Designing a minibinder against a Streptomyces ricin B lectin domain-containing protein

A tryptophan near the target's C terminus is the landmark of this site, offering a broad ring for packing and a nitrogen for hydrogen bonding. The target is a ricin B lectin domain-containing protein from Streptomyces, possibly one domain of it.

Target sequence: MSVYKLNWAAAAAALAGTMLVASMTPTASAQPETDRAVTVQQLSLRLAANPSQVANVKGGGSANGTPVIQWPWSGTPNERWEATAKGGGYYQFASKESGKCLNVKGGGNANGTEVIQWTCGNDANALWKFVRKGIGYELVVKSSQKCLNVKGGVGKGNALIQYTCAGADNDIWLAVWEH

Starting binder: DEDEEEDEEVFDQLEIYIHQMKVVYYLYKKGYLTKEEYKEKFDSIKKAYFDLYYSWLERKRKK

In silico complex, binder last:
């Protein structure tokens, strides 16, 4: 039950001080190698309804806030995502071009909120879960539980947004191995 | 506990690899991949699957 003697004391460490001590001592250095060996994969995110169309960082831009759009696959680094497991079944997707992560702008919860690239962190609006739908997946963002969606339906150049999950052509994706 | 959570994450990832193998076959059958691209992707995913599986087995043996 008390797997967490120090971490349960870290609930006592809602007092911060115990948490600081624990974080300084054991964990910092060694454990992530197995996670990284397991979880770093280069993927394209393709529409299942038309697998020639992918999630693309517009114009190959590197800036925070650059939109992610639907675009024809050409194999360029701004169409390739390094997927890293972050726990709880959630993944972070870093653009191969910029190193920045697939992110719901501003952490907003509304339908239609734009999906962009943004400096990677562990925020819930940049953590995505795969939910199987036929041959493909819904990509569900942790912050709002909404799906990666092509605004206005499948169409070249259309922006990606979060939207209520519908299992429709514009919100079902394939994660395709691109190593 | 932590061991059970890690086991669950490993098995979730193994299932993702299995599905990725199904996806590349699907794309090959639909004409989005050449035979050579399909074989390369399939063999690479298969290796990743077994690397993870054997790493997990080795960890369980040491307990």
């Amino acid at each position: 039950m008390s797997v967490y003697k120090l971490n349960w004391a870290a609930a006592a460490a809602a007092l911060a001080g115990t948490m600081l001590v624990a974080s300084m001592t054991p964990t910092a250095s060694a454990q992530p190698e197995t996670d990284r060996a397991v979880t770093v994969q280069q993927l394209s995110l393709r529409l299942a309804a038309n697998p020639s169309q992918v999630a693309n960082v517009k114009g190959g831009g590197s800036a925070n806030g650059t939109p992610v759009i639907q675009w024809p696959w050409s194999g360029t680094p701004n169409e390739r995502w390094e997927a890293t497991a972050k726990g709880g079944g959630y993944y972070q997707f870093a653009s191969k071009e910029s190193g920045k992560c697939l992110n719901v702008k501003g952490g907003g919860n509304a339908n239609g909120t734009e999906v962009i690239q943004w400096t990677c962190g562990n925020d819930a609006n940049a953590l995505w879960k795969f939910v199987r739908k036929g041959i493909g997946y819904e990509l569900v963002v942790k912050s709002s539980q909404k799906c990666l969606n092509v605004k206005g339906g499948v169409g070249k150049g259309n922006a990606l947004i979060q939207y209520t999950c519908a299992g429709a052509d514009n919100d079902i994706w394939l994660a395709v191995w691109e190593h | 506990d932590e061991d059970e959570e890690e086991d669950e994450e490993v098995f979730d990832q193994l299932e993702i690899y299995i599905h990725q193998m199904k996806v590349v076959y699907y794309l090959y059958k639909k004409g989005y991949l050449t035979k050579e691209e399909y074989k390369e992707k399939f063999d690479s995913i298969k290796k990743a699957y077994f690397d993870l599986y054997y790493s997990w087995l080795e960890r369980k043996r040491k307990k």

All structures and outcomes here come from computational prediction, and none from an experiment.

The starting binder has two helices. Its Y17, Q20, S44, I45 and A48 surround target W177, while its H19, V23, Y26 and L27 cover a patch that includes target I135, L174 and V176. Each variant mutates the working design, the best binder so far, and is compared with it.

Variant 1. Y17A+K41E makes predicted affinity fall sharply. Binder Y17 rests against target W177, which alanine hardly reaches. Binder K41 hydrogen bonds to that tryptophan's backbone and forms a salt bridge with target E178; glutamate does neither, meeting target H179 in a different pose. Either loss could explain the fall, and both mutations are dropped.

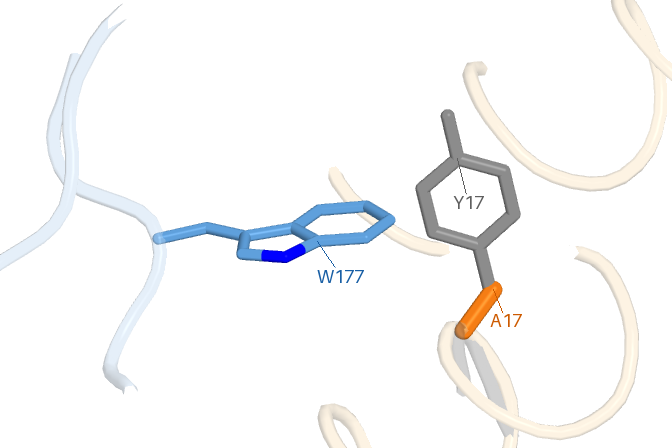
Y17A beside target W177, with the old binder laid onto the new pose (old side chain gray, new orange, target residues blue). Here and below, any dashes link polar atoms that lie close in one sampled model; the text counts only contacts that most of the models share.

Variant 2. With H19N, predicted affinity rises. The histidine lies against target R132, I135 and Y137 and bonds to the I135 backbone. Asparagine keeps that bond and adds hydrogen bonds to target R132 and Y137, so its compact amide, both donor and acceptor, probably suits these polar partners better. The pose shifts, bringing binder I16 against target F130 and costing binder S44 its bond to target W177. H19N joins the working design.

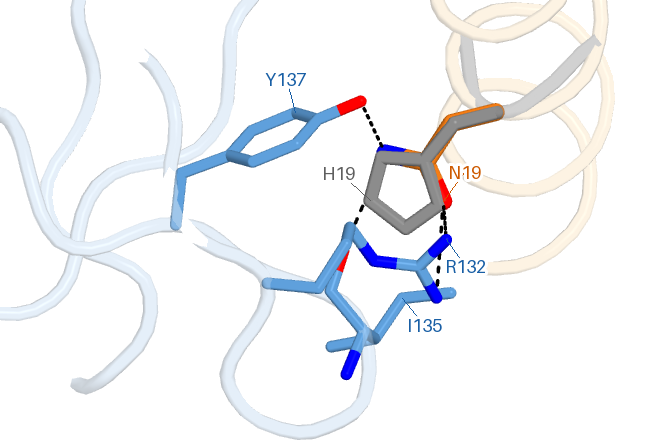
H19N among target R132, I135 and Y137, with the old binder laid onto the new pose.

Variant 3. E4S+I16H+M21L has a strongly negative predicted effect and is discarded. No reliable binding arrangement emerges. Beforehand, binder E4 has no stable partner, M21 touches target W8, and binder I16 sits against target Y91 and F130. A polar histidine may suit that aromatic patch poorly, though its effect is not isolated.

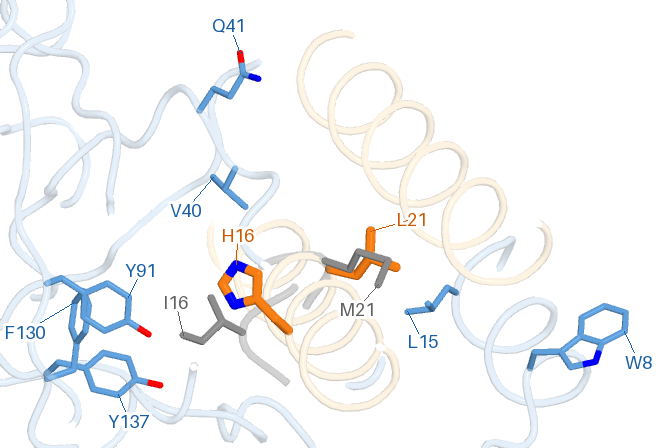
I16H and M21L, with target residues including W8, Y91 and F130.

Variant 4. For Y32F+F42L+I45Y, predicted affinity falls steeply, and the binder cannot be placed with confidence. In the working design, which stays, loop residue Y32 covers target P51 and S52, binder F42 has no lasting contact, and binder I45 meets target W177. Crowding of that tryptophan by the larger tyrosine is one possible cause.

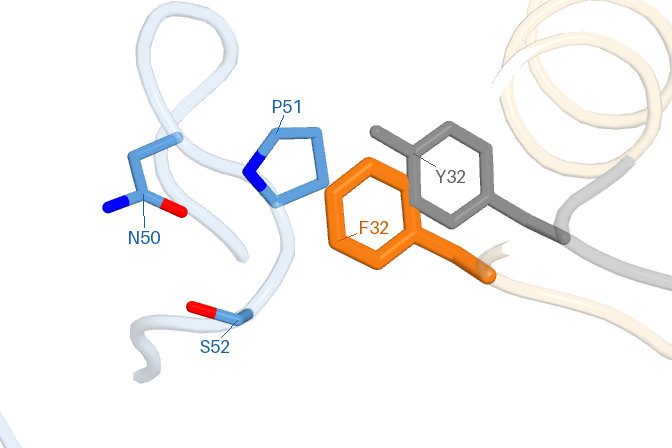
Y32F beside target N50, P51 and S52.

Variant 5. Q20R+K46I+Y49T brings a large fall in predicted affinity, with no dependable pose, and is set aside. All three original side chains touch the target: binder Q20 bonds to target Q41, while binder K46 and Y49 lean on target W8. The new charge at position 20 or lost packing could be responsible.

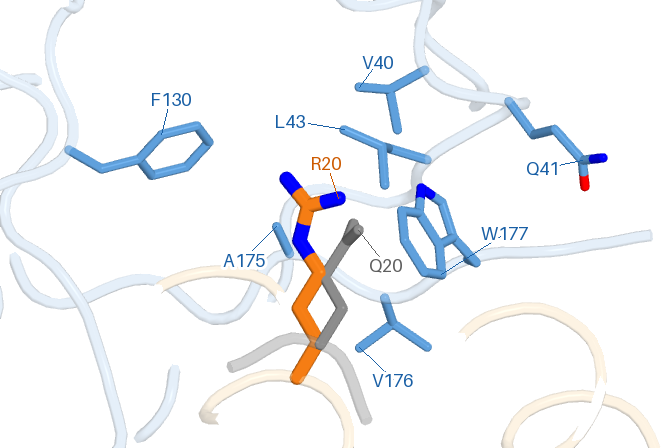
Q20R, with target residues including Q41, L43 and W177.

Variant 6. Y54F leaves predicted affinity about the same. Removing the hydroxyl ends the ring's contact with target P26, and binder K46 leaves target M24 as the pose shifts. These contacts seem to contribute little, and the working design keeps tyrosine.

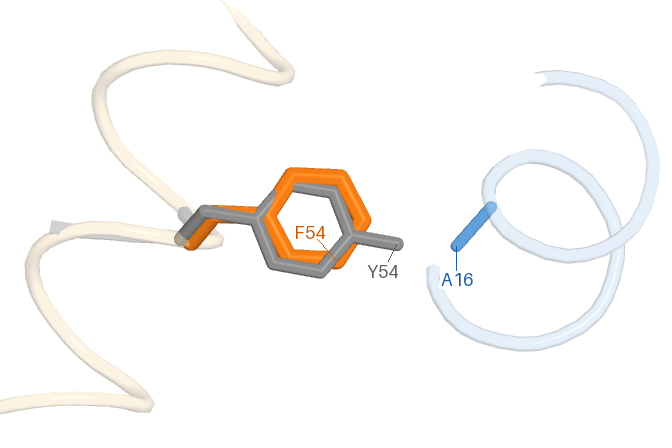
Y54F near target A16, with the old binder laid onto the new pose.

Variant 7. The predicted effect of Q13T+F50K is positive. The shorter threonine keeps glutamine's hydrogen bond to target Y91, adds a backbone bond to it, and packs against target V38. Lysine gives up the phenylalanine's contacts with target W8, M24 and P26 and only grazes M19. In the shifted pose, binder E9 and Y17 bond to the target backbone at G87 and T39, respectively, while binder Q20 releases target Q41. Better seating of the first helix may explain the gain, but neither mutation is tested alone. Both are carried forward.

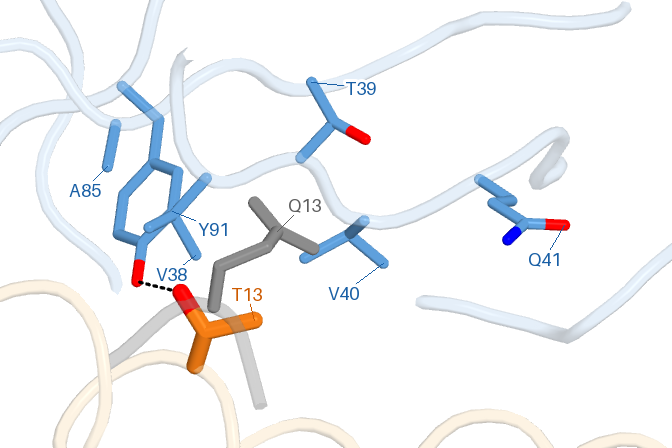
Q13T, with target residues including V38, T39 and Y91.

Variant 8. S55A is neutral for predicted affinity and is not adopted. Although the pose shifts, neither serine nor alanine makes a lasting target contact here, which probably makes the hydroxyl dispensable.

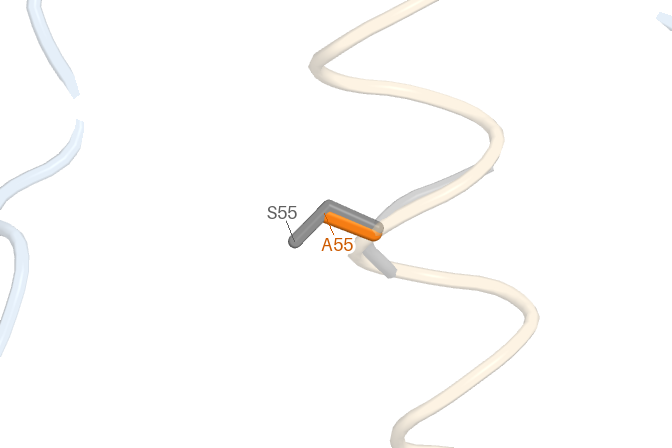
S55A, with the old binder laid onto the new pose and no target residue close enough to draw.

Variant 9. With Q20Y, predicted affinity falls sharply. The glutamine now bonds to the backbone of target A175 and touches W177. Tyrosine trades that bond for one to target Q41 and packs against Q41, L43 and W177. However, binder E9 loses its packing against target A85 and G87, and binder T13 loses its backbone bond to target Y91. The rigid ring seems to gain local contacts by displacing the helix, and it is rejected.

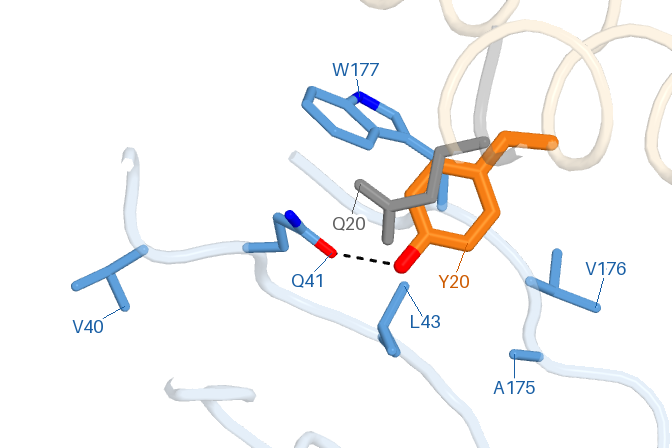
Q20Y, with target residues including Q41, L43, A175 and W177.

Variant 10. E40K+A48D has a large negative predicted effect, leaving no trustworthy pose, and is dropped. Binder E40 had touched target H179, and binder A48 target W177. Pressing a charged aspartate against the ring is probably costly, though the charge reversal at position 40 may contribute.

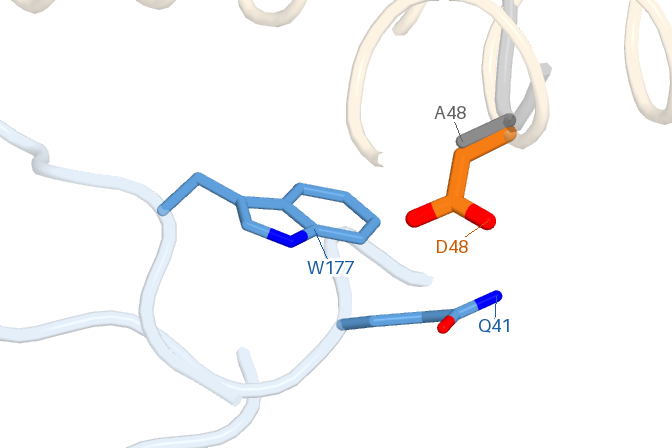
A48D near target Q41 and W177, with the variant laid onto the earlier design's pose.

Variant 11. With E6Y+Q20M+K35E, predicted affinity rises. Binder position 6, previously without a steady partner, now lays a ring against target R36 and V38. Methionine gives up glutamine's hydrogen bond but nestles among target V40, L43, A175 and W177, and binder S44 regains its bond to that tryptophan. A flexible, uncharged chain plausibly fits this hydrophobic pocket better than tyrosine or arginine. Binder position 35 stays clear of the target. The credit cannot be divided, and all three mutations enter the working design.

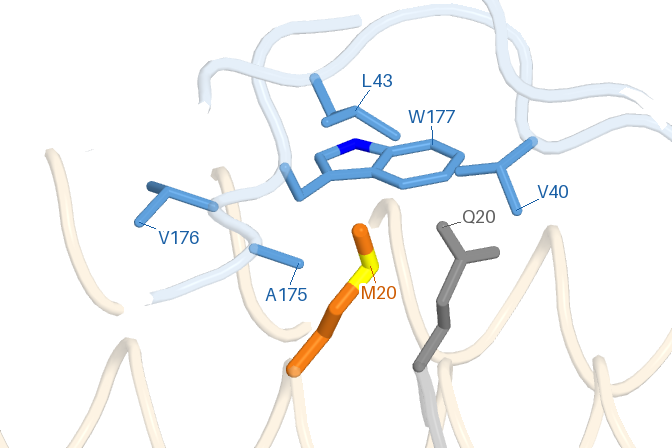
Q20M among target V40, L43, A175, V176 and W177.

Variant 12. E5K+K46Q hardly moves predicted affinity and is not kept. Binder position 5 still touches target G87, and binder position 46 still touches target L15. Neither partner is charged, which may be why the charge changes are tolerated.

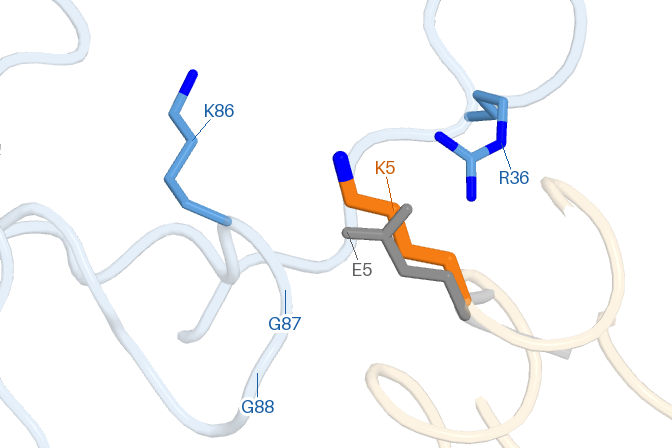
E5K near target R36, K86, G87 and G88.

Variant 13. After K50I, predicted affinity holds level. Lysine here lies along target L15 and M19, whereas isoleucine meets target M24, as does binder Y54. One hydrophobic contact apparently substitutes for another, and the working design retains lysine.

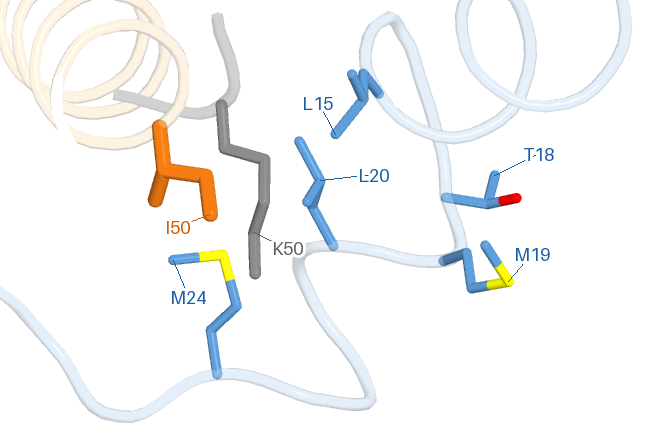
K50I, with target residues including L15, M19 and M24.

Variant 14. L27N+K41G is strongly negative in its predicted effect, and the binder's placement becomes uncertain. Asparagine puts a polar group where leucine covered the nonpolar target P51 and V176. Glycine removes the lysine's links to target W177 and E178 and may loosen the helix. Either could do the damage, and neither is kept.

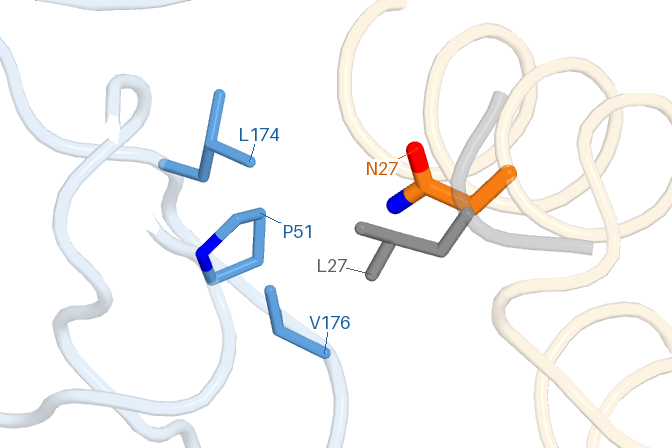
L27N near target P51, L174 and V176, with the variant laid onto the earlier design's pose.

Variant 15. E2V+L52A+Y54I produces no clear change in predicted affinity. Valine loses a salt bridge to target R36, alanine withdraws from target V38, and isoleucine still touches target M19 but no longer bonds to its backbone. New contacts, including a hydrogen bond from binder Y6 to target D35, may compensate. The working design stands.

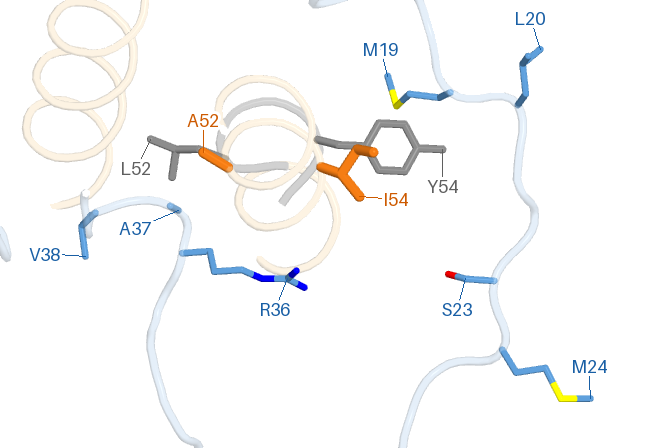
Y54I and L52A, with target residues including M19, R36 and V38.

Variant 16. K22M leaves predicted affinity essentially unchanged and is not adopted. The lysine sits near the like charge of target R132, while methionine only brushes R132 and I135. Any relief from repulsion may be offset as binder Y49 leaves target L15, but the contacts do not settle this.

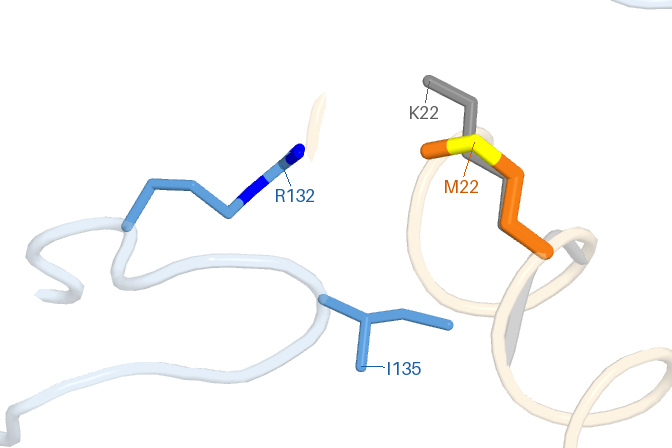
K22M beside target R132 and I135, with the old binder laid onto the new pose.

The best design overall carries E6Y+Q13T+H19N+Q20M+K35E+F50K. Its predicted affinity is far above the starting binder's, and its interface is modelled with confidence.

Final binder: DEDEEYDEEVFDTLEIYINMMKVVYYLYKKGYLTEEEYKEKFDSIKKAYKDLYYSWLERKRKK

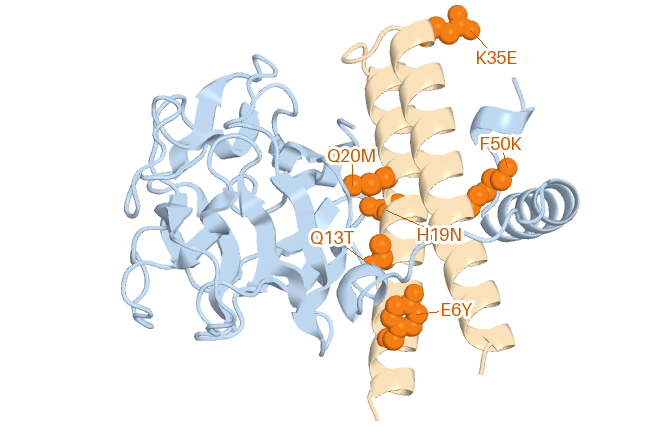
The final complex, with the target pale blue, the binder pale orange and side chains that differ from the start as orange spheres.

The predictions favor a binder that encloses target W177, using an aromatic ring at binder position 17, a flexible hydrophobic chain at 20, isoleucine at 45 and small residues at 44 and 48, with a lysine at 41 to pair with target E178. They also favor a small amide at binder position 19, facing target R132 and Y137, the only gain traced to a single mutation. Evidence from combined mutations supports threonine at binder position 13 for target Y91, tyrosine at 6 for target R36 and V38, and hydrophobic side chains at binder positions 16 and 27.

Binder positions 5, 22, 50, 54 and 55 accept some substitution with little predicted effect. The clearest thing to avoid is a bulky ring at binder position 20. Less certainly, the predictions also discourage adding charge or bulk against target W177, removing binder Y17 or K41, and placing polar groups at binder positions 16 and 27.